Side-chain requirements for a nanobody against a bacterial nuclear transport factor 2 family protein

A binder at this site on a bacterial nuclear transport factor 2 family protein must cover aromatic and small aliphatic residues while accommodating an acidic side chain beside them. Burying nonpolar surface is generally favourable, but burying a polar group without a partner is costly. The binder is a 115-residue nanobody, and both chains are numbered sequentially rather than by an antibody scheme.

Target sequence: MNRDTWVRDLFRCVDAKDSDGWLEFLAPDACFRFGNGAVFEGKSAIREAVTGFFASISSLRHELAETWNHPGSVICRGEVTYTRLDGSTLTIPFVNVLKLDGSLIGDYLIYADTSELYSPSTG

Starting nanobody: QVQLQESGGGLVQAGGSLRLSCAVSGILLSPYFMYWYRQAPGKQRELVAIIFPSGTTTYADSAKGRFTISRDNTKNTVYLQMDNLKPEDTAVYYCNAATLVRNYWGQGTQVTVSS

Co-folded model of the target and the binder:
């Protein structure tokens, strides 16, 4: 399988807010964590967390810069632009570490500083 | 500022009951996963119960059948009803609120169960 195509398909789902399509990349018992946030375990918890996040923003778009492929893991980095519900934007760097369980993602780790995403004064 | 303030802890005899409360300010509770954790002296913090934004609940094995997590979104408060308490339930209990990208902790409330 071409991992560059696989990563692009993954982020196409994310950028379309396609939770169902995105969840097909994850193992049934996958763990998800954003930075120093809580661990969400299993597709039911991950779905609720992700759909809540998608509802809190107007849109998002990832621009991939680099992808590193290793046996059992994929690491990718780039920039993500969030459009807030008021139409303002925030562009920040991100890194994803995707640990595989067979062909599916077992650990989905996101590193990005979203501290300014919900600030009312940054408009 | 977001604040989570636990209350309702105290000393109780084994077999008794307590109801912990976690009052939340600065955010609306409804889109959050809400957790109760506990930490006994010299032990690692452990999960007790989760209530999902949807209202789905899950419990650690040590809490099943004895503890009930609930929420009241109109009061912006989460509860932990603890029944049939045992000395091994003695711990500081912490409230935790999380979304995908937000994670807030309370300061904890002491529960002491005497034999």
């Amino acid at each position: 399988m071409n991992r560059d195509t696989w990563v692009r398909d993954l982020f196409r789902c994310v950028d379309a807010k396609d939770s169902d399509g995105w969840l097909e990349f994850l193992a049934p018992d996958a763990c998800f964590r954003f930075g120093n946030g809580a661990v969400f375990e299993g597709k039911s918890a991950i779905r609720e967390a992700v759909t809540g996040f998608f509802a809190s923003i107007s849109s998002l778009r990832h621009e991939l810069a680099e992808t590193w492929n290793h046996p059992g893991s994929v690491i990718c980095r780039g920039e993500v632009t969030y459009t807030r519900l008021d139409g303002s934007t925030l562009t920040i760097p991100f890194v994803n570490v995707l640990k595989l369980d067979g062909s599916l993602i077992g650990d989905y780790l996101i590193y990005a500083d979203t501290s300014e995403l919900y600030s009312p004064s940054t408009g | 500022q977001v604040q989570l303030q636990e209350s309702g802890g105290g000393l109780v005899q084994a077999g008794g009951s307590l109801r912990l409360s976690c009052a939340v300010s600065g955010i609306l509770l409804s889109p959050y996963f809400m957790y109760w954790y506990r930490q006994a002296p010299g032990k690692q913090r452990e999960l007790v119960a989760i209530i999902f934004p949807s209202g789905t609940t899950t419990y650690a094995d040590s809490a099943k059948g004895r503890f009930t997590i609930s929420r009241d979104n109109t009061k912006n408060t989460v509860y932990l009803q603890m029944d049939n308490l045992k000395p091994e339930d003695t711990a500081v209990y912490y409230c935790n609120a999380a979304t995908l990208v937000r994670n807030y902790w309370g300061q904890g409330t002491q529960v002491t169960v005497s034999s």

The site comprises a helical stretch of the target from Ser44 to Ser56, its strand residues Phe32 and Phe34, and loop residues including Phe40, Thr114 and Tyr118. The nanobody meets it with its three variable loops, CDR1, CDR2 and CDR3. All structures, and the effect of every sequence change, are inferred from computational prediction rather than measured. Edited residues always belong to the nanobody, and each design is compared with the working design, the best one so far.

1. With Phe33 to Met in CDR1, and Arg102 to Ile and Asn103 to Ser in CDR3, predicted recognition of the target is far poorer than in the starting design. Originally, Phe33 lies against the target's Phe40, Ala45, Glu48 and Ala49, Arg102 against its Tyr118, and Asn103 against its Gly37. The variant cannot be placed reliably, and no single edit can be blamed.

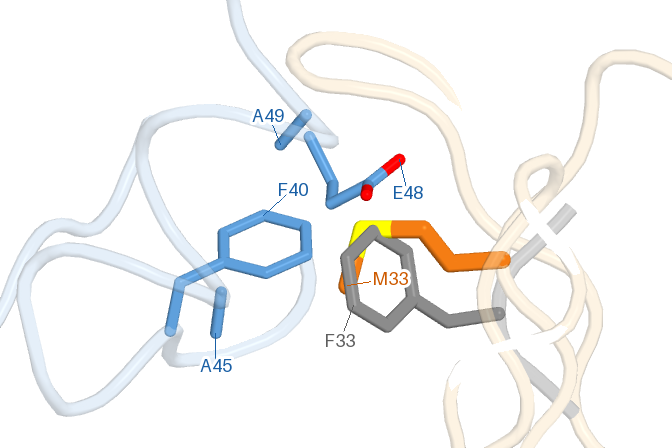
Phe33 to Met beside the target's Phe40, Ala45, Glu48 and Ala49, with the old side chain gray, the new one orange and target residues blue. In every panel, a dashed line is a polar contact in that particular model; the discussion ignores those that don't recur across predictions.

2. The complex with Arg102 to Tyr alone is predicted to hold less tightly than that of the working design. Arginine rests on the target's Tyr118, whereas the tyrosine variant has no dependable pose. A ring apparently cannot stand in for the flexible, charged side chain.

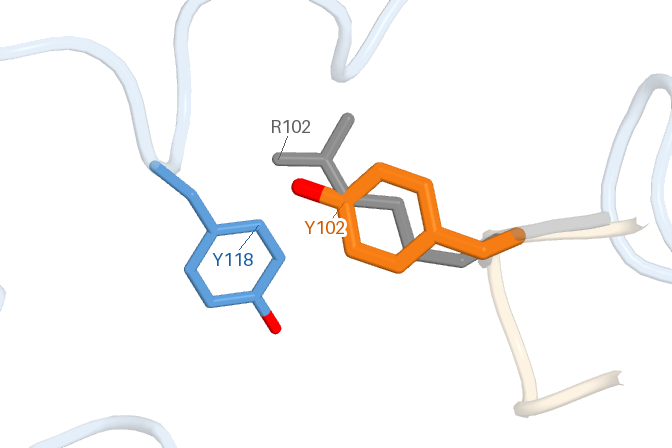
Arg102 to Tyr, with the target's Tyr118.

3. Put simply, Leu29 to Tyr in CDR1 is predicted to make the nanobody stick more tightly. Leucine has no lasting contact with the target, while tyrosine reaches its Tyr118, plausibly extending the interface with a longer, aromatic side chain. This becomes the working design.

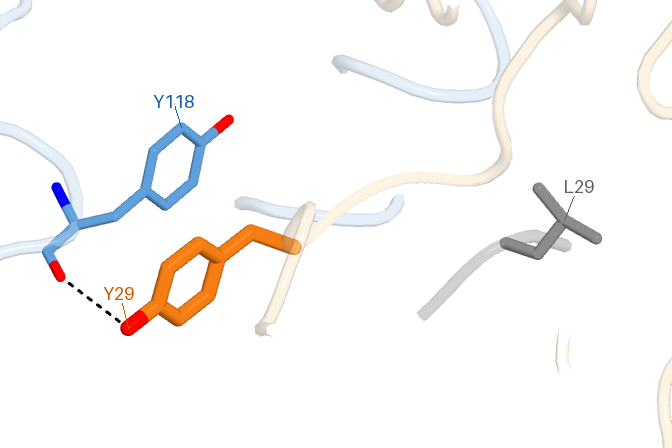
Leu29 to Tyr near the target's Tyr118, with the old binder laid onto the new pose.

4. As a variant of the working design, Pro31 to Val in CDR1 is a weaker predicted binder. Proline sits against the target's Gly52, where the lack of a side chain allows close approach to the helix. Valine does not hold that contact here, which may account for the loss, and proline stays.

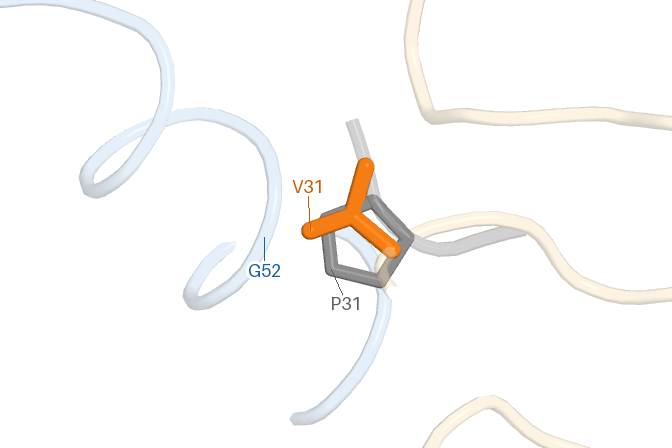
Pro31 to Val, with the target's Gly52.

5. In the Leu100 to Ser variant, computed recognition is far poorer. This CDR3 leucine nestles among the target's Phe32, Phe34, Ala49, Val50 and Phe53, and without it no credible complex emerges. A small, polar serine presumably leaves this hydrophobic pocket unfilled.

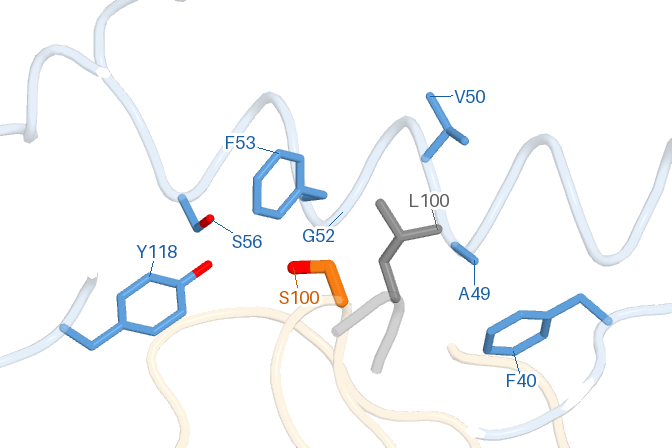
Leu100 to Ser, laid onto the earlier design's pose, near target residues including Ala49, Val50 and Phe53.

6. With Pro31 to Ser, the complex is expected to be much less tight. Like valine, serine loses the contact with the target's Gly52, so contacts alone do not explain the larger penalty. Serine may leave the loop more flexible while offering less nonpolar surface.

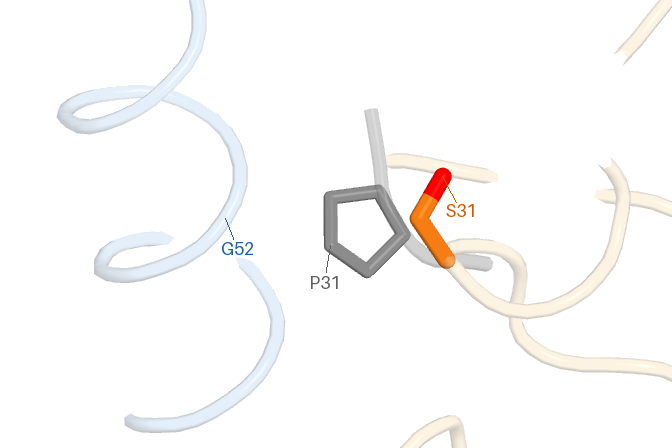
Pro31 to Ser, with the target's Gly52.

7. Leu100 to Tyr makes the nanobody stick far less tightly in the prediction. Leucine's hold on the target's phenylalanine-lined pocket gives way to an uncertain pose. Tyrosine is probably too large, or its hydroxyl too polar, for this space.

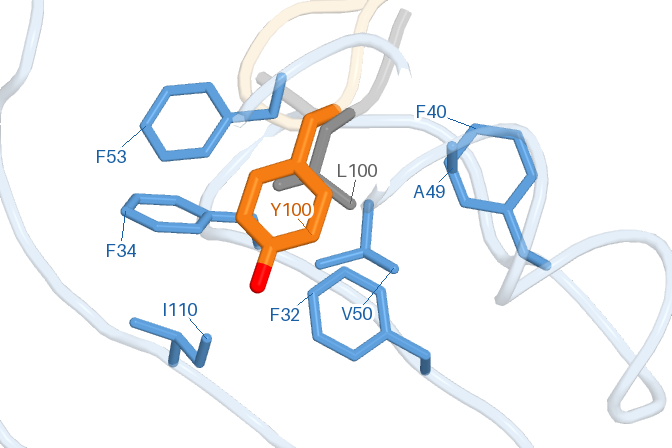
Leu100 to Tyr among target residues including Phe32, Phe34, Val50 and Phe53.

8. Combining Pro31 to Glu, Phe33 to Trp and Leu100 to Ala gives a much weaker predicted binder. The original residues engage the target's Gly52, its patch around Phe40 and its pocket, respectively, and the variant has no settled placement. Added charge, a larger ring and an underfilled pocket could each contribute.

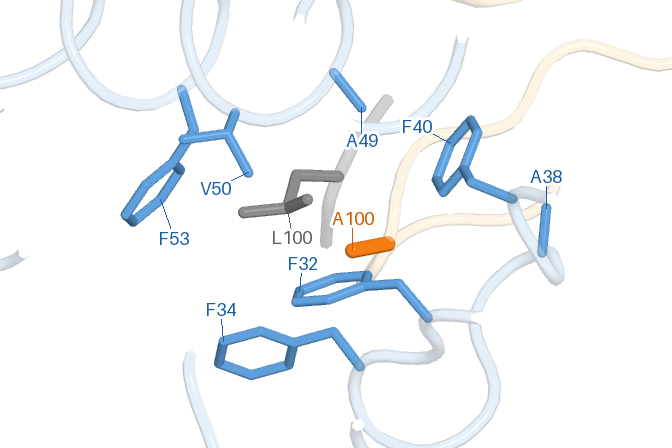
Leu100 to Ala, laid onto the earlier design's pose, near target residues including Phe32, Phe34 and Phe53.

9. With Phe33 to Thr and Tyr35 to Ile in CDR1, plus Asn103 to Arg, modelled recognition falls sharply and the pose becomes unreliable. Tyr35 only grazes the target's Val39 and Phe40, and Asn103 its Asn36 to Ala38. Losing the well-packed Phe33 ring is therefore the likeliest cause, though it is not isolated.

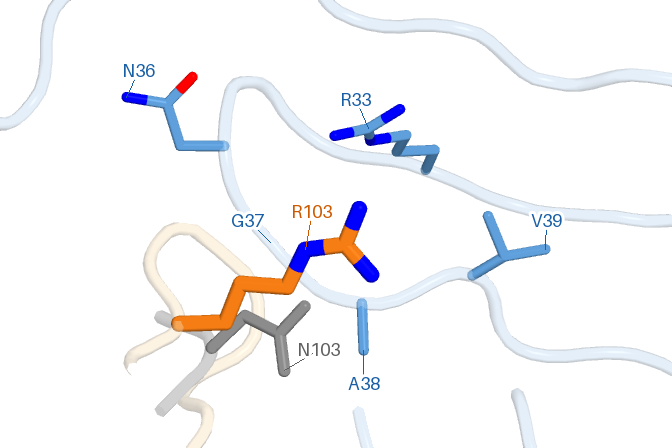
Asn103 to Arg beside the target's Arg33 and Asn36 to Val39.

10. The complex with Val101 to Ile in CDR3 is predicted to be about as tight as that of the working design. Both side chains pack against the target's Phe34, Phe53 and Tyr118, so the extra carbon seems to fit without finding a new partner. Valine is retained.

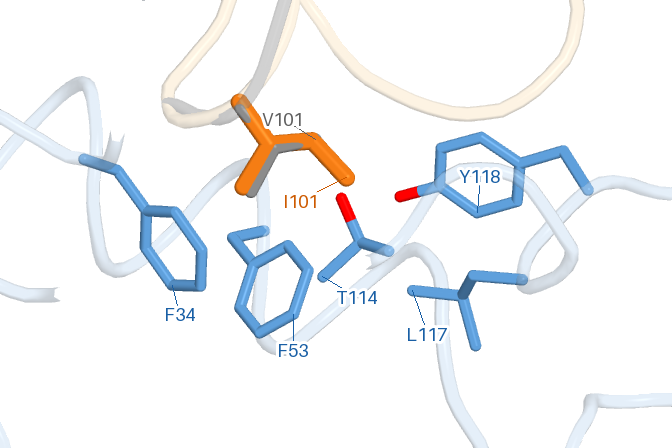
Val101 to Ile, with target residues including Phe34, Phe53 and Tyr118.

11. Together, Ser30 to Ile in CDR1, Phe33 to Asn and Leu100 to Asp are expected to make the nanobody stick far less tightly. Ser30 merely brushes the target's helix and Tyr118, but the other edits put polar groups where nonpolar ones were packed. No convincing pose results. Burying aspartate should be especially costly, although the edits cannot be separated.

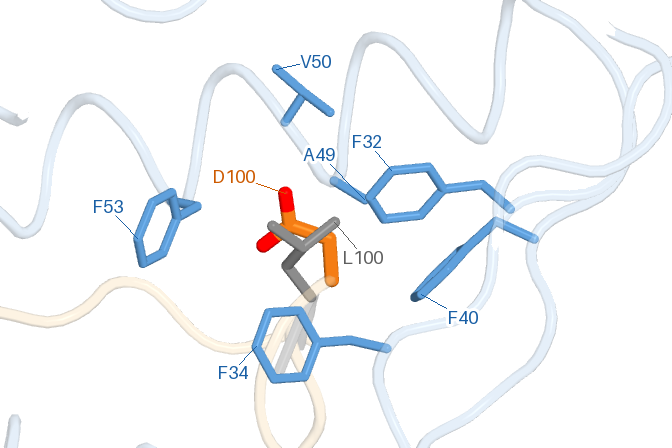
Leu100 to Asp among target residues including Phe32, Phe34, Val50 and Phe53.

12. Thr99 to Phe in CDR3 yields a much weaker binder in the computation. Threonine scarcely meets the target's Phe40, yet its replacement leaves the pose unresolved. The contacts offer little explanation; a bulky ring may disturb the loop that presents the nanobody's Leu100.

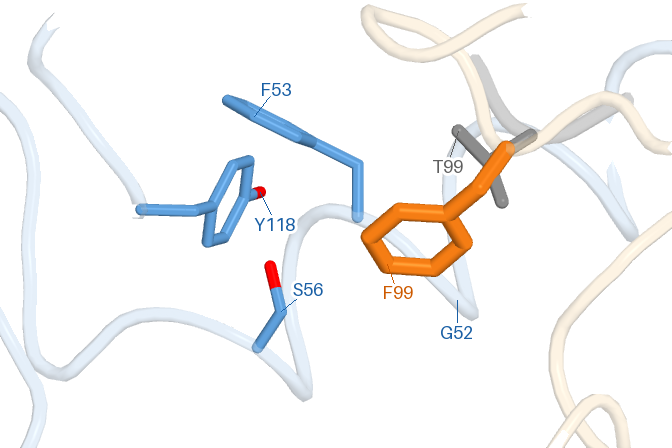
Thr99 to Phe, with the target's Gly52, Phe53, Ser56 and Tyr118.

13. In the Ser54 to Asn variant, predicted recognition is far poorer. This CDR2 serine hydrogen-bonds to the target's Glu48 through both backbone and side chain. Asparagine still bonds to and packs against the glutamate, but the backbone bond disappears, as does the contact between the nanobody's Phe52 and that residue. The longer side chain seems to spoil a close fit.

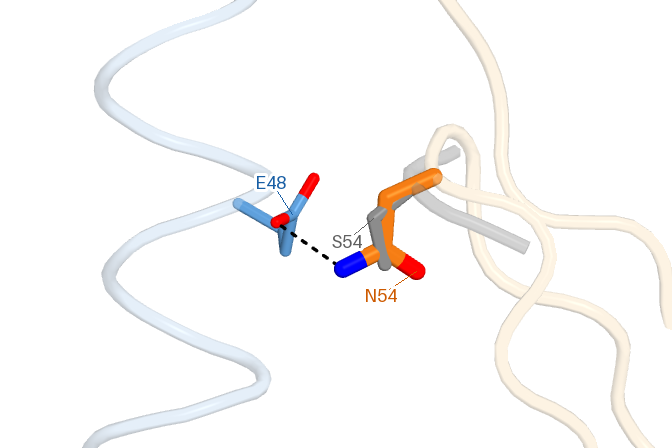
Ser54 to Asn, with the target's Glu48.

14. With Pro31 to Val, Met34 to Ala in CDR1 and Val101 to Leu, the complex is predicted to be tighter. Leucine keeps the target's Phe34, Phe53 and Tyr118 and also reaches its Thr114. Val31 again loses the target's Gly52, and position 34 has no steady contact either way. Since Val31 alone was unfavourable, Leu101's reach is an attractive explanation, but an indirect effect of Ala34 remains possible. All three edits enter the working design.

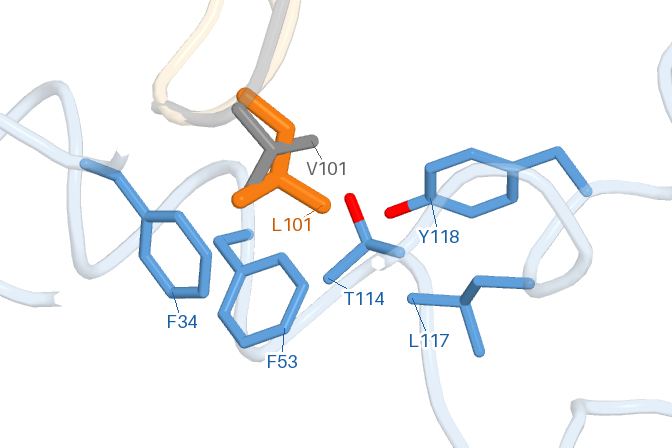
Val101 to Leu, with target residues including Phe34, Phe53, Thr114 and Tyr118.

15. Phe52 to Tyr in CDR2, Thr99 to Arg and Leu101 to Tyr make the nanobody stick far less tightly, according to the prediction. Phe52 had covered the target's Ala45 and Glu48, and Leu101 its aromatic cluster; the variant has no trustworthy pose. Every edit adds bulk and polarity, so any could be responsible.

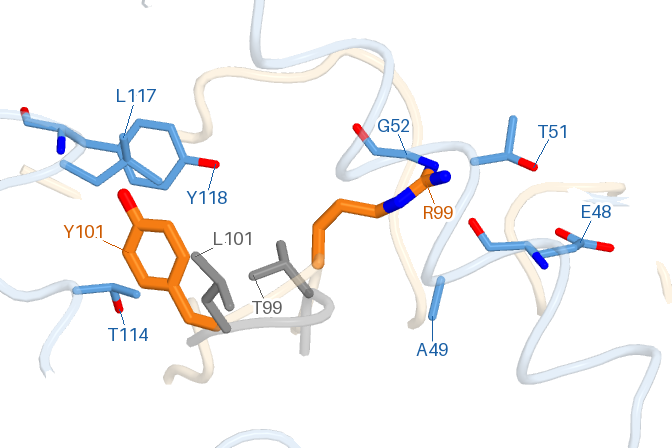
Leu101 to Tyr and Thr99 to Arg, laid onto the earlier design's pose, near target residues including Glu48, Thr114 and Tyr118.

16. The variant with Phe52 to Tyr, Thr99 to Met and Leu101 to Phe is a much weaker predicted binder. Tyr52 preserves the contacts with the target's Ala45 and Glu48, and Met99 still only skims its Phe40. Phe101 trades the target's Tyr118 for Leu117, keeping its other partners. These modest shifts do not explain so large a loss.

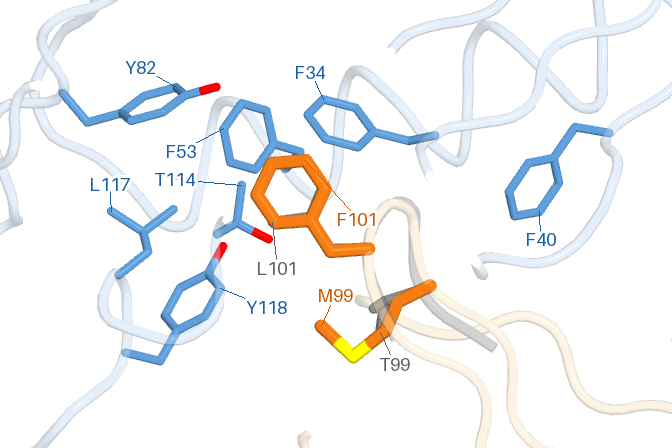
Leu101 to Phe and Thr99 to Met, with target residues including Phe34, Phe40, Leu117 and Tyr118.

17. With the nanobody's Tyr32 changed to Phe in CDR1, computed recognition improves. Neither ring touches the target consistently, so any benefit of removing the hydroxyl is presumably indirect, perhaps through the shape of the loop. The edit joins the working design.

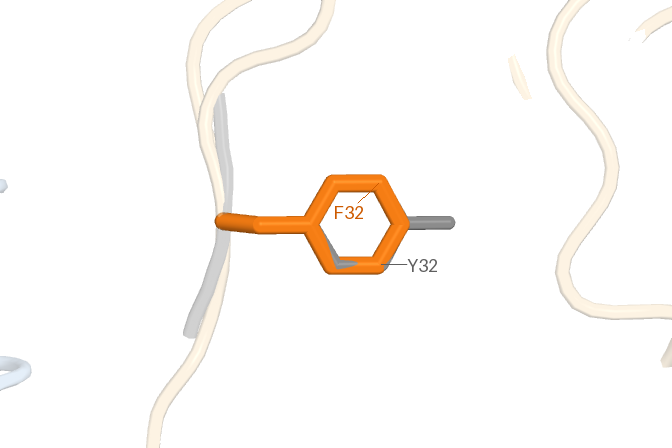
Tyr32 to Phe in the nanobody, with no target residue close enough to be drawn.

18. With Tyr29 to Val, Phe52 to Met and Arg102 to Phe, the complex is expected to be far less tight. By now Tyr29 rests on the target's Ser56 and Arg102 hydrogen-bonds to its Thr114. Valine loses the former contact, and phenylalanine exchanges the hydrogen bonds for packing on the target's Tyr118. Met52 keeps the partners of Phe52. The nanobody's Leu100 gains the target's Phe34, while Leu101 loses its Thr114. The losses at positions 29 and 102 agree with the earlier single edits, though neither is isolated here.

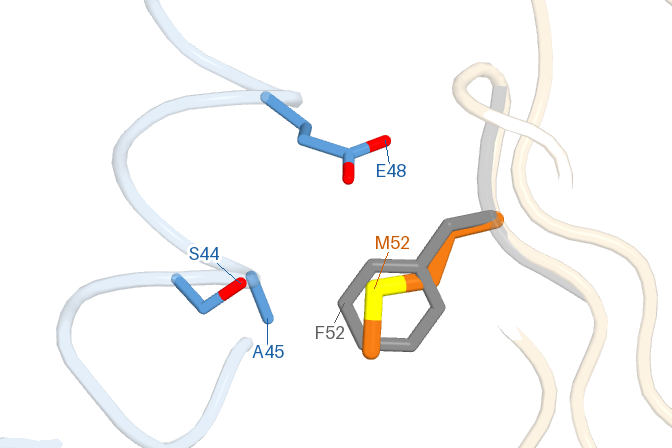
Phe52 to Met, with the target's Ser44, Ala45 and Glu48.

19. Asn103 to Gln leaves the nanobody sticking much as before in the prediction. Asparagine lightly touches the target's Ala38, whereas the longer glutamine packs against its Gly37 and Ala38. This peripheral contact apparently adds little, and asparagine stays.

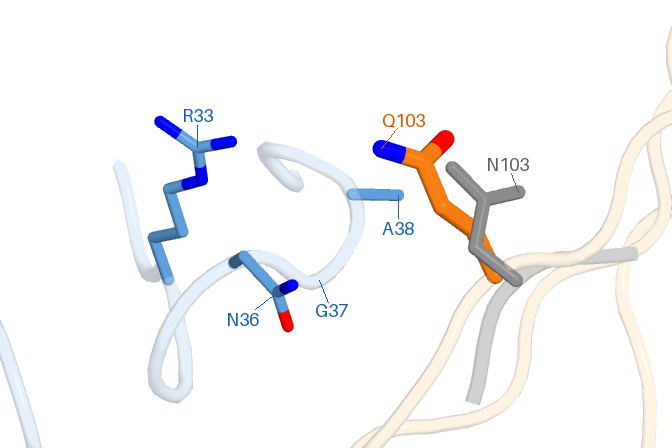
Asn103 to Gln beside the target's Arg33, Asn36, Gly37 and Ala38.

The best overall is design 17, which carries Leu29 to Tyr, Pro31 to Val, Tyr32 to Phe, Met34 to Ala and Val101 to Leu. It is predicted to bind far better than the start, with a confidently modelled interface in which Val31 does reach the target's Gly52.

Final nanobody: QVQLQESGGGLVQAGGSLRLSCAVSGILYSVFFAYWYRQAPGKQRELVAIIFPSGTTTYADSAKGRFTISRDNTKNTVYLQMDNLKPEDTAVYYCNAATLLRNYWGQGTQVTVSS

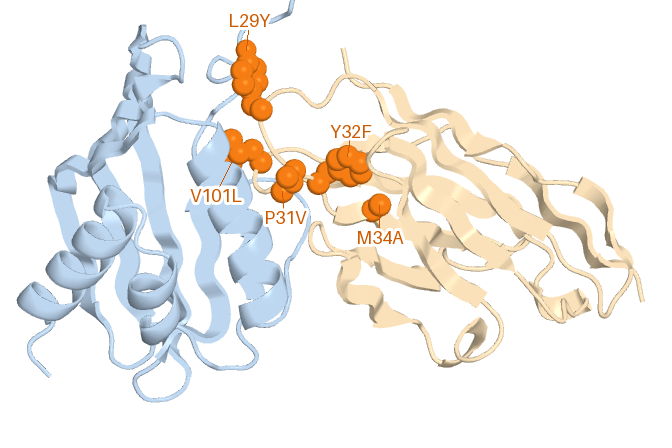
The whole final complex, with the target pale blue, the nanobody pale orange and side chains that differ from the start as orange spheres.

For this target, the predictions favour an aliphatic CDR3 core. Leucine at nanobody position 100 fills the pocket formed by the target's Phe32, Ala49, Val50 and Phe53, while a branched aliphatic residue at 101, leucine in the best design, meets its Phe34, Phe53 and Tyr118. Along the target's helix, they favour a small serine at 54 to hydrogen-bond with Glu48, and phenylalanine at 33 and 52, although those rings were only replaced alongside other edits. At the edges, they favour tyrosine at 29 and arginine at 102, which can bond to the target's Thr114. Phenylalanine at nanobody position 32 appears to help indirectly, and valine at 31 is supported only in combination with Ala34 and Leu101.

The predictions argue against serine or tyrosine at 100, a bulky residue at 99, asparagine at 54, serine at 31 and a ring at 102; rings at 101 are also suspect, on the evidence of combined edits. An aromatic target surface, it seems, is not always best met with more aromatic side chains.